# Designing a minibinder against a TrmH family RNA methyltransferase

The target is a TrmH family RNA methyltransferase from the Terrabacteria group.

Target sequence: MDVVTPNIEKVKKLAGELAPDVIDGLEDRLTEVSESVFEELAPVAPVTGVIAIAQRPSHSLNDILNDPTSAPLIYLEEPSNLGNVGAVIRVAAAAGAEGVLTSGVHDPWHAAAVRGAAGLHFAVPVLRVGTLPSCDRPLVALDPDGEPLQQSQIPERAILAFGTERGGLTPELLSKADARVSLPMRKGVSSLNLATAVAAVLYVWRLAD

Starting binder: MFDGELVKIKSDDPKVARYKLLKKDDPDTVIITANLNDDEDLDDLSDDEKDKYIRKAAKLLFSRLSYII

Predicted structure:
Amino acid sequence: MDVVTPNIEKVKKLAGELAPDVIDGLEDRLTEVSESVFEELAPVAPVTGVIAIAQRPSHSLNDILNDPTSAPLIYLEEPSNLGNVGAVIRVAAAAGAEGVLTSGVHDPWHAAAVRGAAGLHFAVPVLRVGTLPSCDRPLVALDPDGEPLQQSQIPERAILAFGTERGGLTPELLSKADARVSLPMRKGVSSLNLATAVAAVLYVWRLAD
Amino acid sequence: MFDGELVKIKSDDPKVARYKLLKKDDPDTVIITANLNDDEDLDDLSDDEKDKYIRKAAKLLFSRLSYII
């Protein structure tokens, strides 16, 4: 990771005042650049006058799936909107989910998703997969036709699977699910925004204790 | 947008030249900015209000960097 700024002394002062616990790690990574170079790296300049340039982590799907912690994984089947993917990652980090897996054509590390997650991609594992492989984790499908969700219905280490807002989960995924659950809806309400649905389900889990 | 072929950096520091080339849509490179959600027009804010906003954004940024450091 490299941290880039046109004013290194301002950044050091702010970090010393606001985040003294990170200043030693930050000082080793600071690089001062000209204002013109900074504008080329960040055309919409952040008010902080600082950007960080990092490599996306190389996650192992098997390491994620085999993690023994009790927290659920979030699986997004073929999400259509990168802003929603970013919002899901933000909620997953806030709730303490084990990670976020996605399928389909969109890269969950795309700049639009990183912006939507407010940079929280490094707080939880985020990985795009081809298909969700068979594993020993309970697979819980979020499905409008499923049983109404209750707090005791989210098993330890569950994979919580969410489909698109229009089409939902595929029949193939639904056939693999160990449970099919729904968020109870008022009559006449057919769907929620993807990130809103994920947040509701994750906080049923988080608040169950 | 940034294109490493369109931008030449005259610097002896190899890190500066590398940063310009990395903006060439490298899928493994992530740029982190801690924006506070809104593109508010900061020109209408007092100096004290701007400073408060900048400090809030800086605190958010440093909190995010702690997950990488």

All structures here are computer models, and every effect on binding is predicted from them rather than measured.

## The binder's strands, loops and helix

Step 1 changes the binder's K to F at position 20 and D to N at position 28. The pair is predicted to be advantageous and becomes the working design. The starting binder could not be placed reliably on the target. Now F20, in its second strand, lies against the target's D2, V4, T31, V33, L41 and I53, while loop residue N28 forms a backbone hydrogen bond with target R56. An aromatic ring plausibly suits this largely nonpolar patch better than lysine, though the two mutations share the credit.

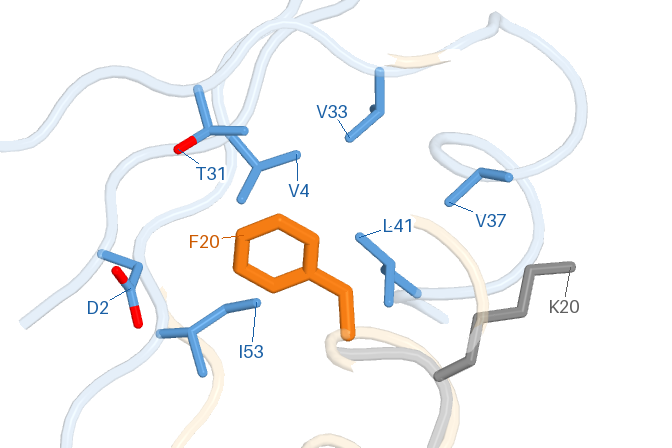
K to F at position 20 near target V4, V33, L41 and I53, with the old side chain gray, the new one orange and target residues blue. Only one of the repeated predictions is pictured each time, with dashes for its possible hydrogen bonds; the text counts only contacts that most of the models share.

Step 2, A to I at position 58 in the binder's helix, is predicted to be tolerated, without a gain. Isoleucine rests against target L14, L18 and T48, which alanine only grazed. Other contacts rearrange, however, and binder F62 trades target L14 for V22 and I23, perhaps offsetting the closer fit. A58 stays.

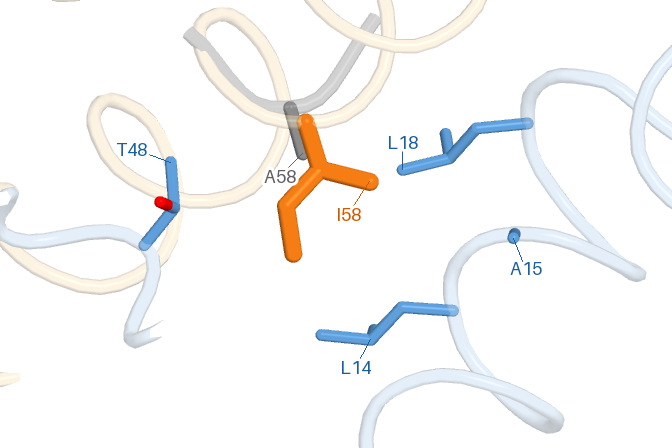
A to I at position 58, beside target L14, A15, L18 and T48.

Step 3 combines S to I at position 11 with N to H at position 35. It comes out far ahead in the prediction, and both mutations are kept. Loop residue 11 gives up its contacts with target E32 and V33, while H35, in the third strand, settles against target P46. Binder F20 leaves target D2, V4 and T31, but binder F2 reaches target P43, and binder E5 and V7 reach target A111. The benefit may lie in this broader reseating, since I11 has no lasting partner on the target.

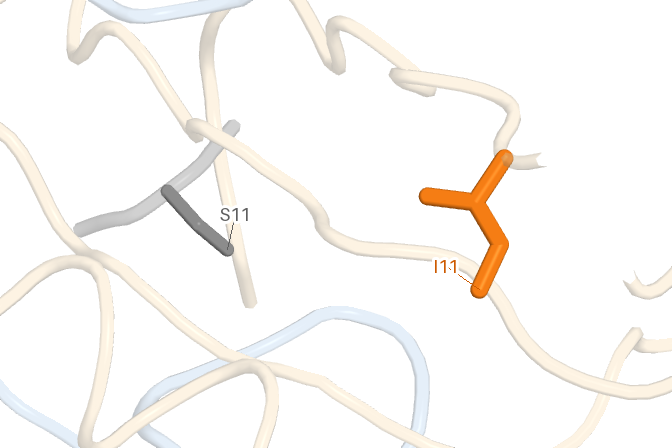
S to I at position 11, with the old binder laid onto the new pose and no target residue near enough to draw.

In step 4, K to P at position 59 and I to L at position 68 are predicted to be severely damaging, and both are dropped. Locally, contact increases: P59 leans more fully on target L18, and L68 adds target A54 to M1 and F122. Yet binder A58, F62 and I69 lose target T48, V11 and R29, respectively. Proline lacks the amide hydrogen that a helix needs, so distortion is a likely cause, although a role for L68 cannot be excluded.

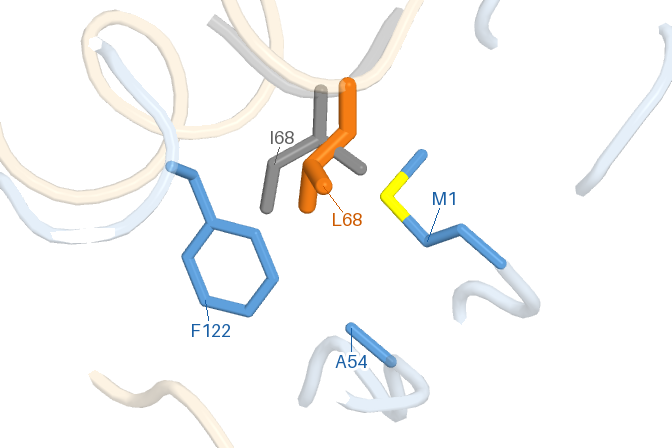
I to L at position 68, with target M1, A54 and F122.

Step 5 restores two starting residues, N to D at position 28 and H to N at position 35. The variant underperforms in silico and is set aside. D28 keeps the backbone bond to target R56, whereas N35 only brushes target V44 and P46. Binder D12 gains hydrogen bonds to target S34, but the contacts of binder F2, E5 and V7 with target P43 and A111 disappear. That pattern casts more suspicion on position 35.

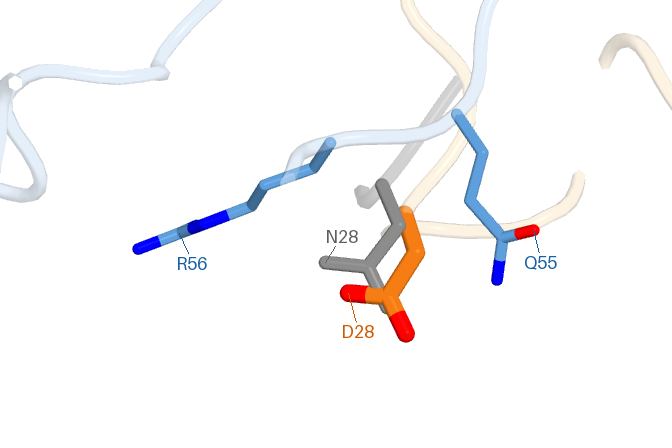
N to D at position 28, next to target Q55 and R56.

## The target's loops around F122 and P43

Step 6, R to Y at position 64, outperforms the working design in silico and replaces it. On the binder's helix, arginine hydrogen-bonded to the backbone of target A118 and touched L120. Tyrosine bonds to the backbone of target G119 and lies against G119 and F122. It seems to suit this loop by offering a polar group and a broad ring together.

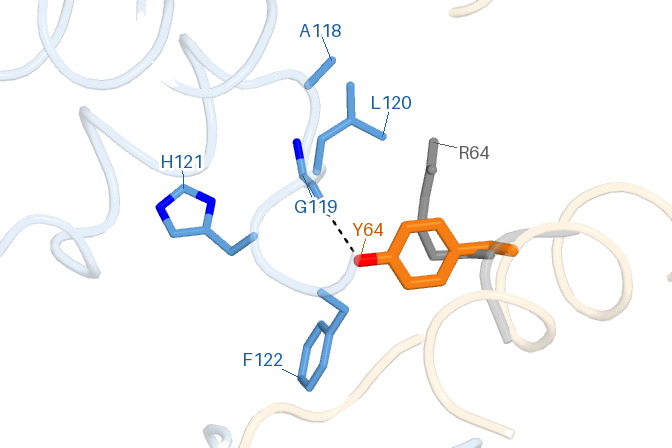
R to Y at position 64, beside the target's A118 to F122 loop.

Step 7 pairs F to Y at position 2 with Y to E at position 64, and comes out behind in the prediction. Binder Y2 keeps target P43 and adds hydrogen bonds to the backbone of E40, L41 and A42. Binder E64, however, loses the bond to target G119 and hardly reaches G119 or F122. Losing the ring at 64 probably outweighs any gain at 2. Neither mutation is kept.

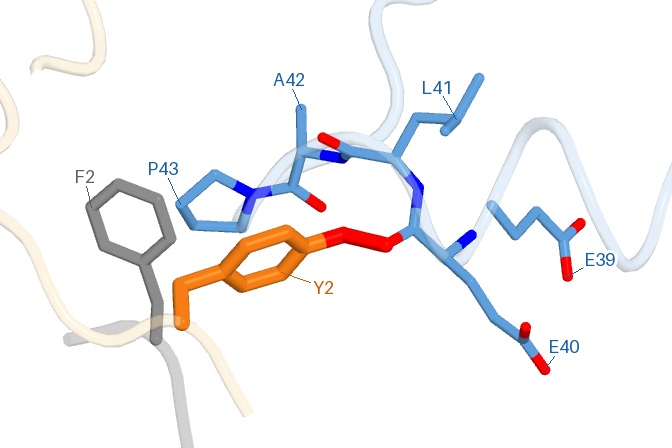
F to Y at position 2, alongside target E39 to P43.

## The third strand and the helix surface

Step 8, I to A at position 32, is predicted to be highly damaging and is discarded. Binder I32 pairs with target A52 through a backbone hydrogen bond, and with alanine the complex can no longer be modelled with confidence. Alanine has the same backbone groups, so the effect is presumably indirect: a branched side chain favors strand geometry and may support the binder's fold.

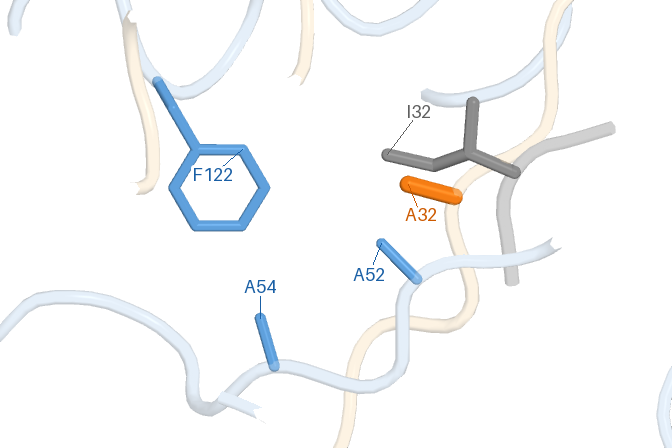
I to A at position 32, with target A52, A54 and F122.

With H to N at position 35 and I to T at position 54, step 9 falls far behind in the prediction and is not adopted. The binder moves, and as in step 5, N35 only skims target V44 and P46 while the contacts with target P43 and A111 made by binder F2, E5 and V7 vanish. Binder T54 still meets target V47, but putting a hydroxyl against that nonpolar side chain may deepen the loss.

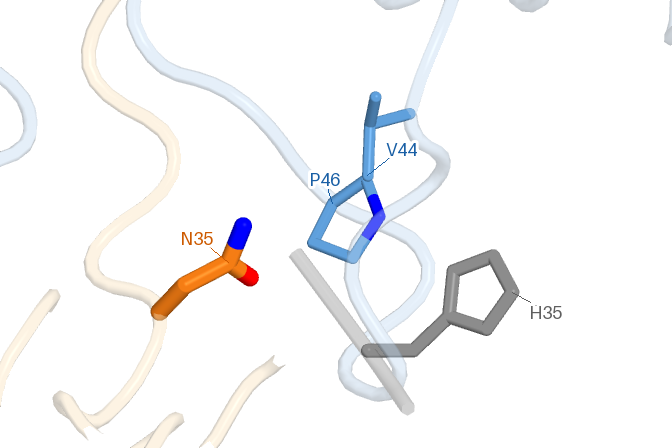
H to N at position 35 near target V44 and P46, with the old binder laid onto the new pose.

Step 10, S to D at position 63, leaves the prediction essentially level. Serine has no regular target partner, and aspartate brings a negative charge near target D21. Meanwhile binder K59 gains a hydrogen bond to the backbone of target L18, and binder Y64 loses some contact with target G119. These effects may cancel, and S63 remains.

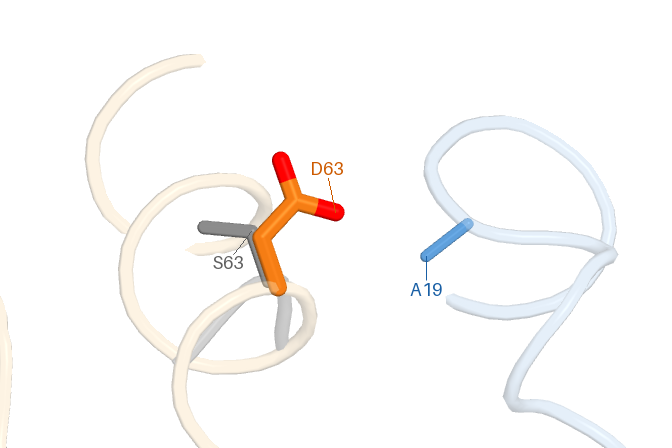
S to D at position 63, near target A19.

Step 11, H to D at position 35, is predicted to be advantageous and enters the working design. Aspartate keeps the contact with target P46 and adds a hydrogen bond to the backbone of V47, while binder A34 gains a backbone bond to target T48. The short carboxylate seems well placed to accept a bond from this loop, something the similarly sized but neutral asparagine did not do.

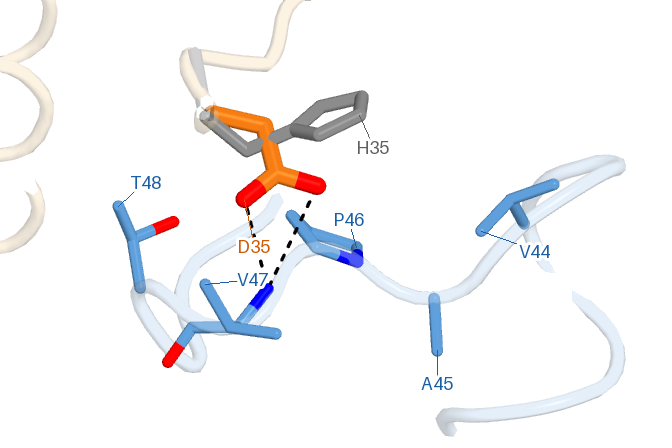
H to D at position 35, against the target's V44 to T48 loop.

## Helix contacts and the supporting fold

Step 12 makes Y to N at position 53 and F to L at position 62. It underperforms badly in silico and is rejected. In the working design, binder F62 nestles among target V11, L14, A15, A19, L26 and V50, while binder Y53 makes no consistent target contact. The variant has no dependable placement. Either a smaller residue in that nonpolar pocket or a disturbed binder fold could be responsible.

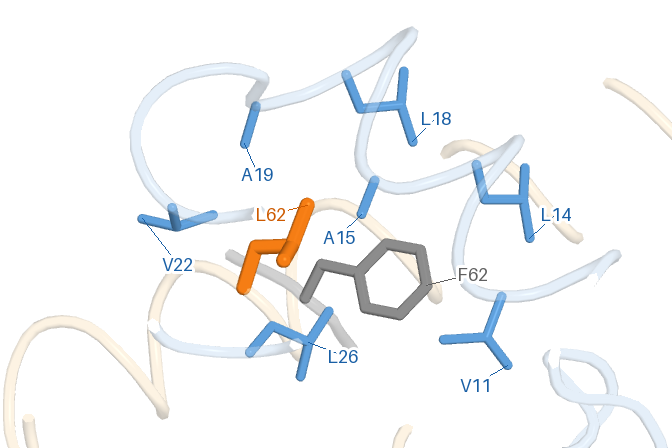
F to L at position 62, among target V11, L14, A15, L18, A19, V22 and L26.

Step 13 couples D to E at position 51 with the same F to L at position 62, and is predicted to be tolerated. Neither acid at 51 engages the target steadily. L62 retains only target L14 and A15, and binder L65 loses target A52. Leucine can therefore serve despite fewer contacts, which suggests that step 12 suffered from N53 or from the combination. With no gain, the working design stands.

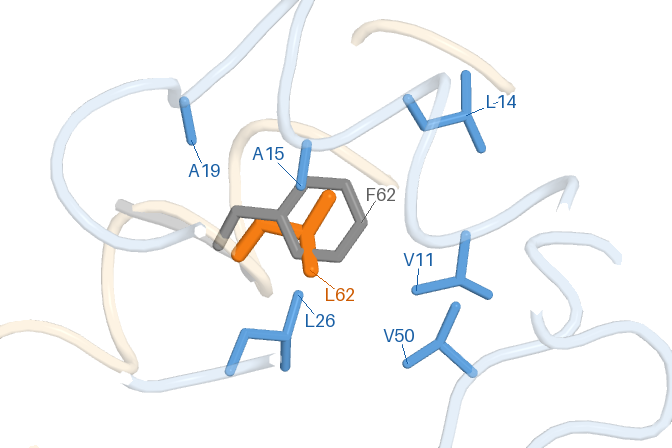
F to L at position 62, with target V11, L14, A15, A19, L26 and V50.

Step 14 repeats S to D at position 63, now with D35 present, and again draws even in the prediction. Aspartate still approaches the like-charged target D21, perhaps balanced by binder K59 bonding to the backbone of target L18 and binder F20 touching target F122. Serine is retained.

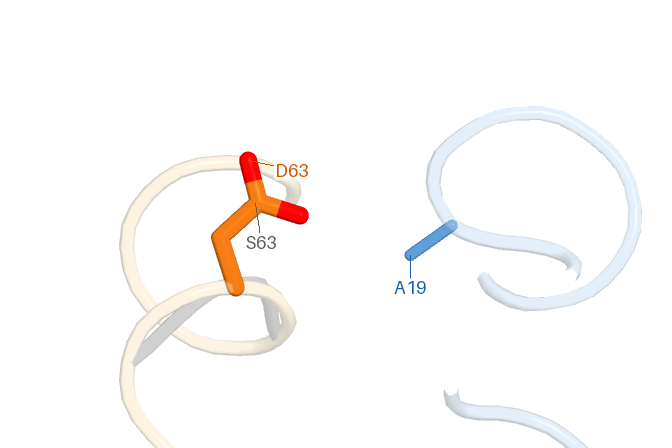
S to D at position 63, shown with target A19.

In step 15, I to S at position 11 and F to L at position 62 are predicted to be strongly damaging, so neither is carried forward. L62 touches only target A15 and L26. The binder slides back toward its earlier seat: S11 regains target E32 and V33, and F20 regains target D2, V4 and T31, while binder F2, E5 and V7 lose target P43 and A111. Because leucine was tolerated in step 13, serine is the likelier cause, possibly by favoring that earlier arrangement.

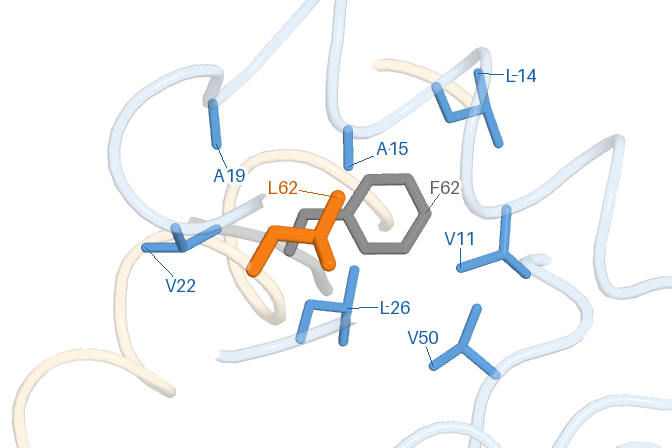
F to L at position 62, near target V11, L14, A15, A19, V22, L26 and V50.

Step 16, K to P at position 23, comes out far behind in the prediction and is dropped. Binder K23 has no persistent target contact, yet the proline variant cannot be docked convincingly. Proline probably disrupts the second strand, which presents binder F20, L21 and L22 to the target.

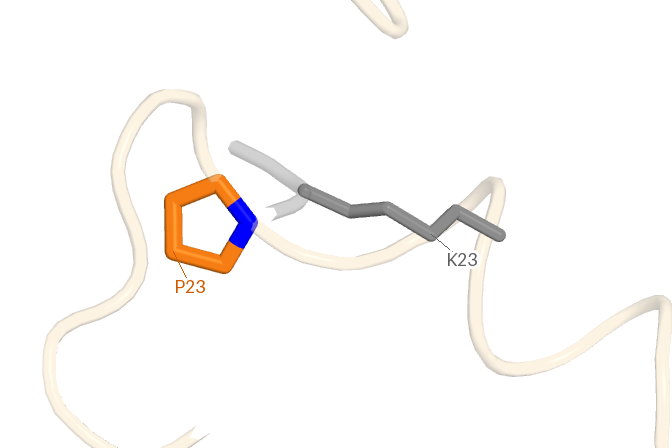
K to P at position 23, with the variant laid onto the earlier pose and no target residue near enough to draw.

## What this target wants from a binder

The best design is the one from step 11, carrying I11, F20, N28, D35 and Y64. It far outperforms the start in silico, and its interface is modelled with confidence.

Final binder: MFDGELVKIKIDDPKVARYFLLKKDDPNTVIITADLNDDEDLDDLSDDEKDKYIRKAAKLLFSYLSYII

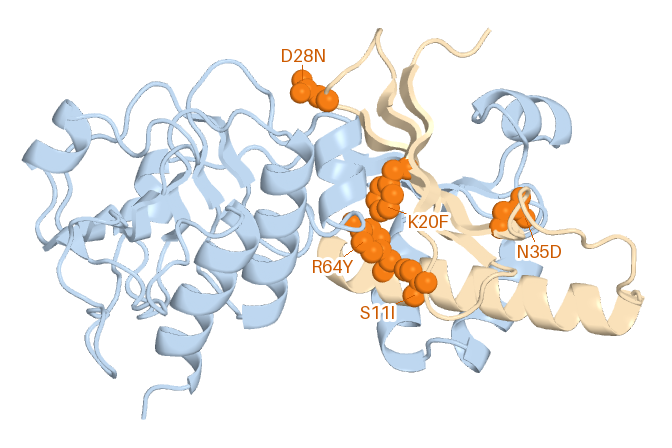
The whole final complex, with the target pale blue, the binder pale orange and side chains that differ from the start as orange spheres.

The predictions favor a binder that pairs with the target's sheet. Binder N28, V30 and I32 bond through their backbones to target R56, A54 and A52, and position 32 prefers branched isoleucine to alanine. At the end of that strand, aspartate at 35 does best, bonding to the backbone of target V47.

Nonpolar side chains flank this pairing. On one side, binder F2 and L21 cover target P43, while V7, F20 and L22 gather around target V114. On the other, the helix places I54 against target V47 and a large hydrophobic residue at 62 against target L14 and A15. Tyrosine at 64 is favored for combining a backbone hydrogen bond to target G119 with ring contact at F122.

The models argue against proline in the second strand or the helix, and against combinations containing S11, N35, N53 or E64. Extra bulk at 58 and a negative charge at 63 bring no predicted gain. Added local contacts appear to help only when the binder keeps its fold and its seat on the target.